The target is a YjcQ family protein from Collinsella.

Target sequence: MKRDDMPAVAYRVLRYIDACQKQGVSPDEGQAREAAGVADGYLATVLKALSSDGLVSGISVADYIDGTVGITFREARLTLAGAEYLCENGAMAKARAVAGVGFEAGVSTLVAALARAGGII

Starting minibinder sequence: SEEEEALEYYIYILDDIKVYISLIKLLISKAEAGGGSSNAELQKLKSIIGTLEYFVAELEEIIEEVEENPDDEEVLEEANEKVAEIIEKLAAIL

Computed backbone of the complex, before any changes:
């Protein structure tokens, strides 16, 4: 799988939304763009596909006459189908299990500490 | 193939680390917008970004080396060892 093929870009977007949900924060389109790492036109195509397939909700994509695109997150979240998609792919599931569990627990601890200090959430 | 399967695995690890960088940047942005800017936890999050960016660079080099040396069993074995070390360091970062 090449790094910017649609499945790879879709994985980064779905995983970013998933990671935000697990920390109780609303994802934004700016950091979604950075995670995706591709031009807005291609990201818009991926987001339309994910929305059309029912894997995410709360994302609006507008195609403007000048050829630019608008991407807006309005409480973007995975659907159950989107979460199942992340769980069912072998290499994806394997990578997530190895790289993610201890790290995500540590981030959650830091987020909780920030919330107690009145910083976020 | 074993090589293709390994490359797919490496790419997903790379992507997860990029996702973590995005998540942590979002958390920092939200914390700073709230007016609290010198919290010890906030500074730890900023430090973690630097380490994660280093891992991204290492993984990109590993993937490139495997892609440039197809059918080289020794290159693939070395890549697997390097990735395992990155995973251990990632687990230990927090």
């Amino acid at each position: 799988m090449k790094r910017d093929d649609m499945p790879a870009v879709a994985y980064r977007v779905l995983r970013y939304i998933d990671a935000c949900q697990k920390q109780g924060v609303s994802p934004d389109e700016g950091q979604a763009r950075e995670a995706a790492g591709v031009a807005d036109g291609y990201l818009a195509t991926v987001l339309k596909a994910l929305s059309s397939d029912g894997l995410v909700s709360g994302i609006s994509v507008a195609d403007y006459i000048d050829g630019t695109v608008g991407i807006t997150f309005r409480e973007a979240r995975l659907t159950l189908a989107g979460a199942e998609y992340l769980c069912e792919n072998g290499a994806m599931a394997k990578a997530r299990a190895v790289a993610g569990v201890g790290f995500e627990a540590g981030v959650s601890t830091l987020v909780a500490a920030l919330a107690r200090a009145g910083g976020i959430i | 193939s074993e090589e293709e399967e390994a490359l797919e695995y490496y790419i997903y690890i790379l992507d997860d680390i990029k996702v973590y960088i995005s998540l942590i940047k979002l958390l920092i942005s939200k914390a700073e917008a709230g007016g609290g800017s010198s919290n010890a936890e906030l500074q730890k999050l900023k430090s973690i970004i630097g380490t994660l960016e280093y891992f991204v660079a290492e993984l990109e080099e590993i993937i490139e080396e495997v892609e440039e040396n197809p059918d080289d069993e020794e290159v693939l074995e070395e890549a697997n060892e390097k990735v395992a070390e990155i995973i251990e360091k990632l687990a230990a970062i927090l």

All structures and binding changes described here are computational predictions, and none has been checked by experiment.

The binder replacement D15S is predicted to strengthen binding relative to the starting design. In helix 1, D15 lies against target Y11 and R12 and forms a salt bridge with R12. Serine keeps both neighbors and exchanges the salt bridge for a hydrogen bond, while binder E8, I11 and K30 gain contacts with target M1, K2 and V25, respectively. A small, neutral side chain may let the helix settle more closely while still offering the arginine a polar partner. D15S is carried forward, and this variant becomes the reference, the best design so far against which new variants are compared.

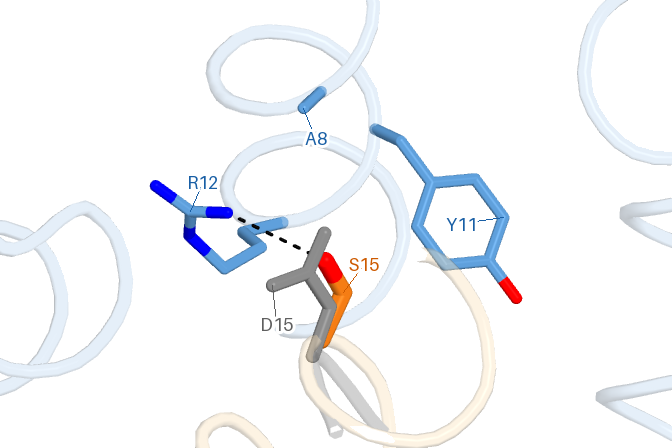
D15S is shown with the old side chain in gray, the new one in orange and target A8, Y11 and R12 in blue. Only one of the repeated predictions is pictured each time, with dashes for its possible hydrogen bonds; some don't hold up in repeat predictions, and the text doesn't count them.

Y12R is predicted to weaken binding greatly. The helix 1 tyrosine rests among target M1, Y11, A91 and M92, whereas arginine retains only Y11. Nearby, binder E8, Y9 and I13 lose their respective contacts with target A91, K94 and A95, although binder I87 gains target A99. A flexible, charged side chain is probably a poor substitute for an aromatic ring in this largely nonpolar patch. The reference keeps Y12.

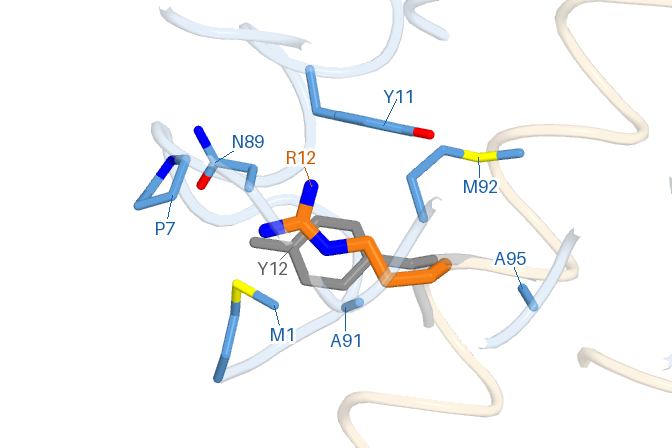
Y12R is shown with target M1, Y11, A91, M92 and A95.

E8D leaves predicted binding about the same. Binder E8, early in helix 1, touches target M1 and A91. The shorter aspartate gives up this packing and instead forms a hydrogen bond to the M1 backbone. The charge is preserved, and the new bond may offset the lost surface contact. The replacement is not adopted.

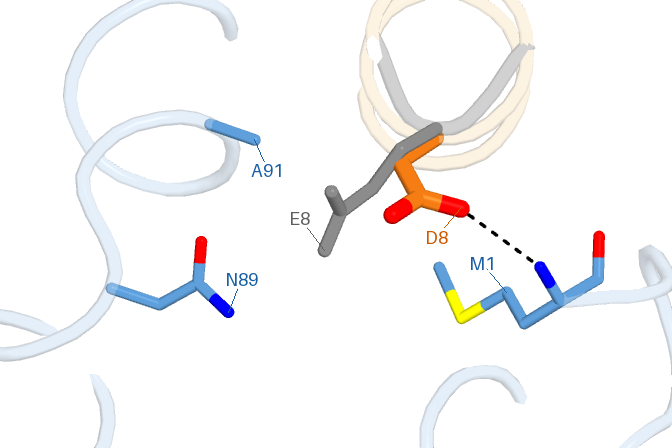
E8D is shown beside target M1, N89 and A91.

The calculation neither favors nor disfavors Y20Q. In the reference, this helix 1 tyrosine forms hydrogen bonds with target R15 and E104 and lies against G100, F103 and E104. Glutamine loses R15 and G100 but preserves the interactions with F103 and E104, and binder I13 gains a contact with target V98. The ring thus appears dispensable when a polar side chain can do part of its work. Y20 remains in the reference.

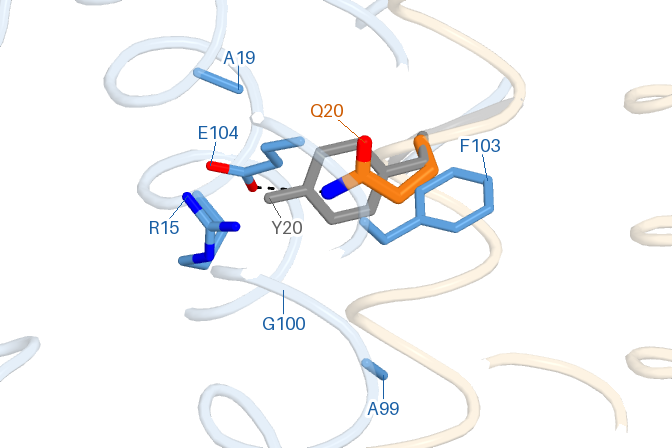
Y20Q is shown with target R15, G100, F103 and E104.

L42M has no clear effect on predicted binding. Both leucine and methionine at this helix 2 position only graze target L114. Exchanging one nonpolar side chain for another at the margin of the interface presumably changes little that the target encounters, and the reference stays as it is.

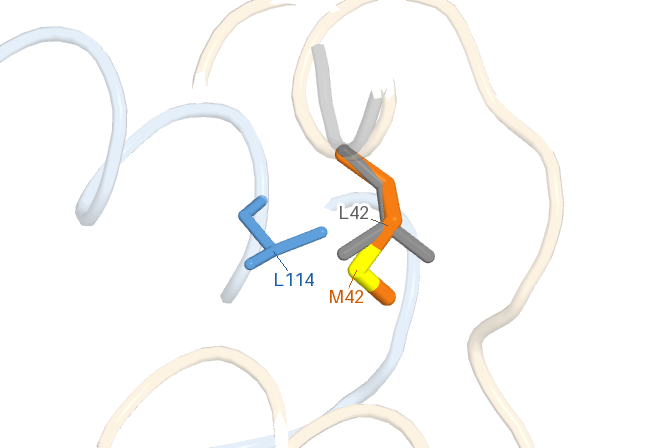
L42M is shown next to target L114.

G36L is favored by the calculation. The glycine, in the loop between binder helices 1 and 2, has no persistent contact with the target. Leucine reaches target A117 and G118, and binder E41 and L94 also pick up contacts with target L110. The likely benefit is extra nonpolar surface buried against small target residues, which leave room for a larger partner. G36L is retained, so the reference now carries D15S+G36L.

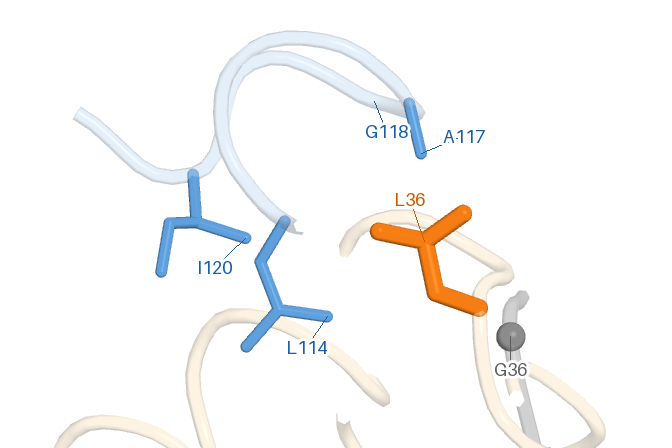
G36L is shown with target L114, A117, G118 and I120.

Against this reference, L23F is predicted to weaken binding. Binder L23, in helix 1, fits against target A19, C20 and Q23. Phenylalanine keeps these neighbors and adds target V107, while binder S22 and L26 gain contacts with target A35 and V25, respectively. The contacts alone do not explain the result, though the rigid ring may fit the space less comfortably than leucine does. L23 is kept.

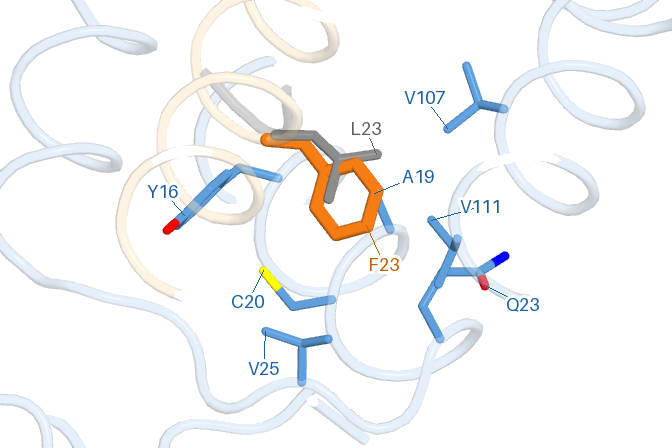
L23F is shown among target A19, C20, Q23, V25 and V107.

The calculation strongly disfavors I24R. The helix 1 isoleucine lies against target F103, whereas arginine only brushes target I120 and the binder shifts on the target. Binder E8 loses target N89 and A91, and binder Y9 moves from target K94 to F103. New contacts also join binder Y20 to target A117 and binder E60 to target R3. The rearrangement may reflect the cost of burying a charge in the nonpolar cluster around F103. The variant is discarded.

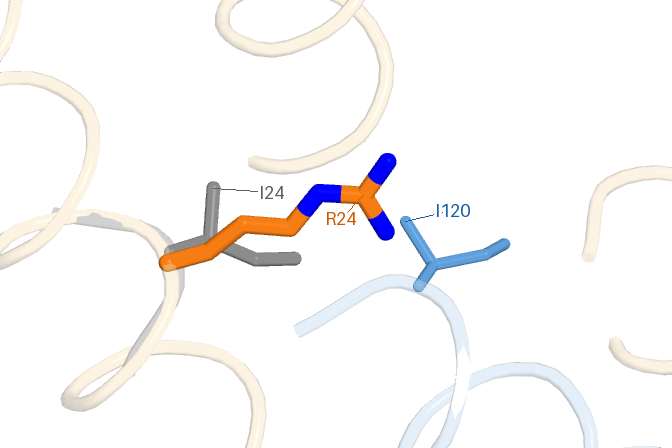
I24R is shown near target I120, with the old binder superimposed on the new pose.

With D16Y, predicted binding is essentially unchanged. The helix 1 aspartate forms a hydrogen bond with target Y11 and a salt bridge with target R15. Tyrosine instead reaches target R96, A99, G100 and E104, with hydrogen bonds to E104 and the G100 backbone. Binder Y20 loses its bond to R15 but gains target A19 and V107, and binder I24 loses target F103. One set of interactions seems to be traded for another of similar value, and D16 stays.

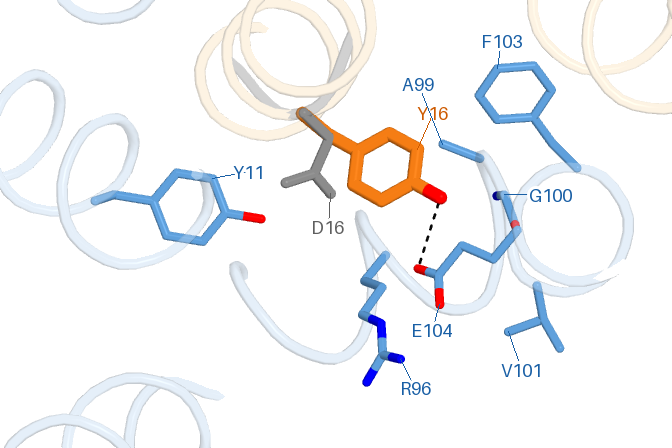
D16Y is shown with target Y11, R96, A99, G100 and E104.

I63Y is neutral in the calculation. Isoleucine at this helix 2 position makes no sustained contact with the target, while tyrosine forms a hydrogen bond to the backbone of target M1. Binder E60 gains a salt bridge with target R3, and binder K18 no longer sits close to the like charge of target R12, but binder E8 loses its contact with M1. These mostly attractive changes do not account for the flat outcome, although exposed polar interactions often add little because they compete with water. The replacement is not carried forward.

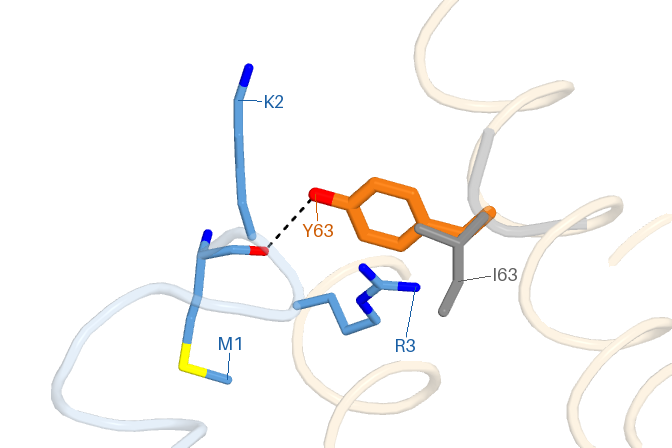
I63Y is shown beside target M1, K2 and R3.

The I24W variant is predicted to bind about as well as the reference. Tryptophan preserves the isoleucine's contact with target F103, adds a hydrogen bond to its backbone and extends to target G106 and L110. Binder Y9, I17 and K18 also gain contacts, but binder Y20 loses its bond to target R15, and binder L23 and L27 lose target Q23 and V111, respectively. Taken with I24R, this suggests that position 24 accommodates bulk more readily than positive charge. The reference retains isoleucine.

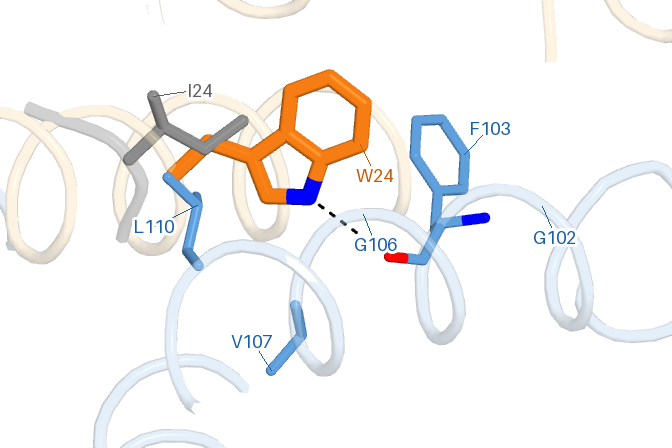
I24W is shown with target F103, G106, V107 and L110.

S22F is predicted to weaken binding by a wide margin. The helix 1 serine nestles against target Y16 and Q31, forming hydrogen bonds with the Q31 side chain and the backbone of Q31 and A35. Phenylalanine has no hydroxyl to make these bonds and rests on target E34 and A35 instead. Binder L26 and L27 gain contacts, but binder L23 loses target C20 and Q23, and binder E8 loses its bond to target N89. The ring probably both removes a polar anchor and displaces neighboring packing, so S22 is kept.

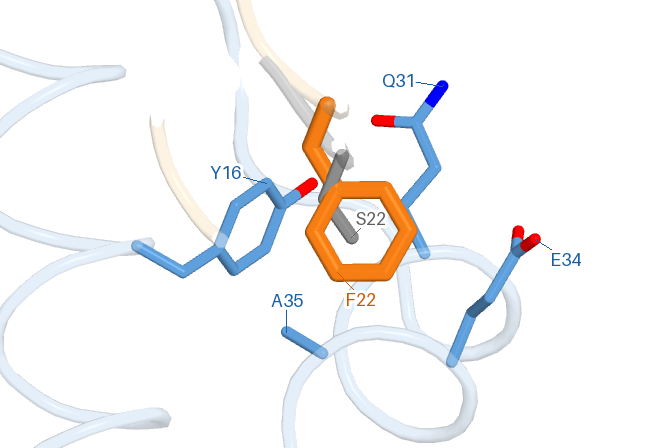
S22F is shown with target Y16, Q31, E34 and A35.

L94M makes no appreciable difference to predicted binding. At the binder's C terminus, methionine covers the same target residues as leucine, namely F103, G106, V107 and L110, and binder L27 gains a contact with target I120. This nonpolar patch appears to accept either side chain. The reference is unchanged.

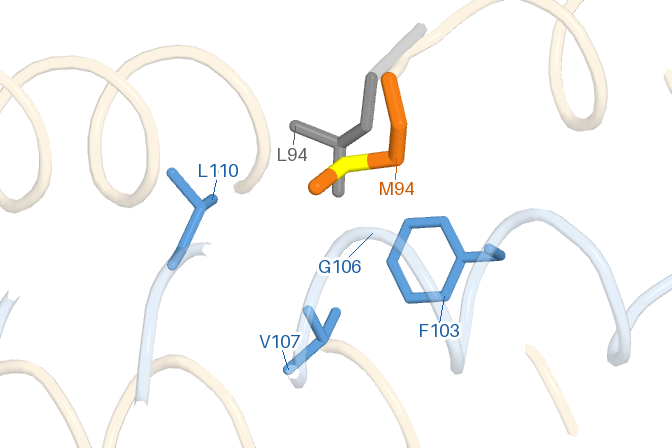
L94M is shown against target F103, G106, V107 and L110.

The calculation places E41V level with the reference. Glutamate and valine at this helix 2 position both meet target L110, A113 and L114. Binder L27 gains target I120, while binder K44 and L94 lose L110. Valine might seem the better match for these nonpolar neighbors, but the aliphatic part of glutamate may already serve that purpose. E41 remains.

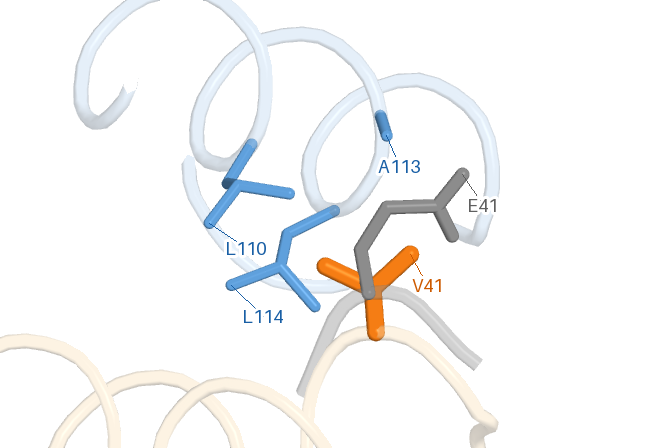
E41V is shown with target L110, A113 and L114.

K30W is disfavored by the calculation. The lysine, near the end of helix 1, lies along target V25, whereas tryptophan contacts target I120 instead. Binder L23 also loses target A19, and binder L94 loses target L110. The bulky indole may disturb the surrounding fit by more than its new contact repays, and the replacement is dropped.

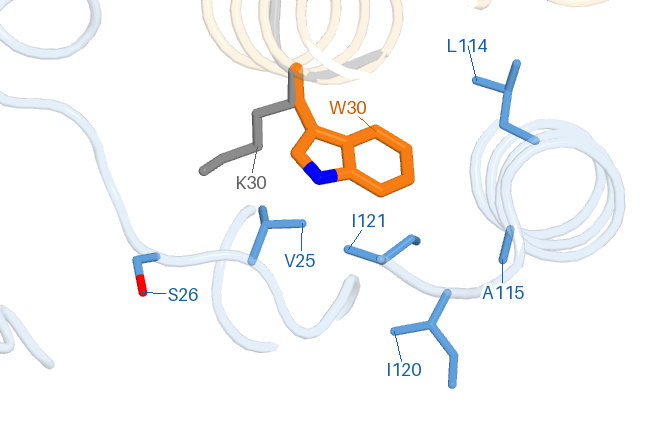
K30W is shown with target V25, S26, L114 and I120.

E8D, now made in the D15S+G36L reference, again leaves predicted binding about the same. Here binder E8 forms a hydrogen bond with target N89 in addition to touching M1 and A91. Aspartate exchanges these interactions for a hydrogen bond to the M1 backbone. The agreement between the two backgrounds suggests that either acidic side chain is adequate, and E8 stays.

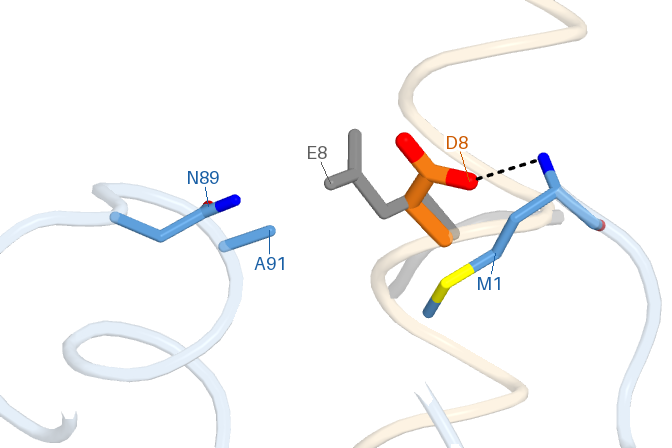
E8D is shown with target M1, N89 and A91.

K44L is predicted neither to strengthen nor to weaken binding. Lysine and leucine at this helix 2 position both touch target L110. The hydrocarbon portion of lysine probably supplies much the same contact as leucine, and the replacement is not adopted.

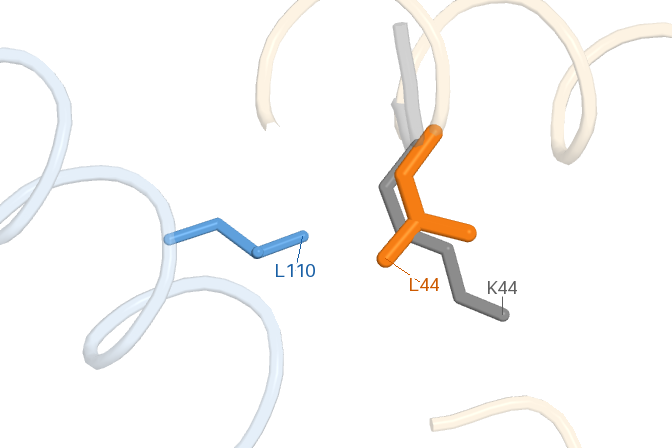
K44L is shown next to target L110.

The best design overall is D15S+G36L. It is predicted to bind more strongly than the starting design, and its interface is modelled with confidence.

Final minibinder sequence: SEEEEALEYYIYILSDIKVYISLIKLLISKAEAGGLSSNAELQKLKSIIGTLEYFVAELEEIIEEVEENPDDEEVLEEANEKVAEIIEKLAAIL

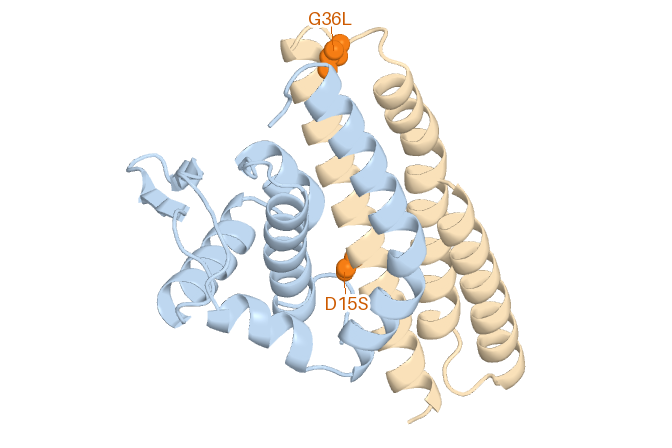
The whole final complex is shown with the target in pale blue, the binder in pale orange and the side chains introduced by D15S+G36L as orange spheres.

For this target, the predictions favor a binder whose helix 1 carries most of the interface with closely matched side chains. These include an aromatic residue at binder position 12 against target M1, Y11, A91 and M92, and small hydrogen-bonding residues at position 15, facing target R12, and at position 22, facing target Q31 and A35. Leucine is preferred to phenylalanine at position 23, and lysine to tryptophan at position 30. Position 24 suits a hydrophobic residue, either isoleucine or tryptophan, beside target F103, which binder I48, L52, L90, I93 and L94 also surround. A leucine at loop position 36 extends the interface to target A117 and G118.

The calculation is indifferent to the replacements tried at binder positions 8, 16, 20, 41, 42, 44, 63 and 94, so additional contacts or hydrophobicity do not by themselves improve predicted binding. It favors avoiding bulky rings at positions 23 and 30 and, above all, arginine at positions 12 and 24 and phenylalanine in place of the serine at position 22.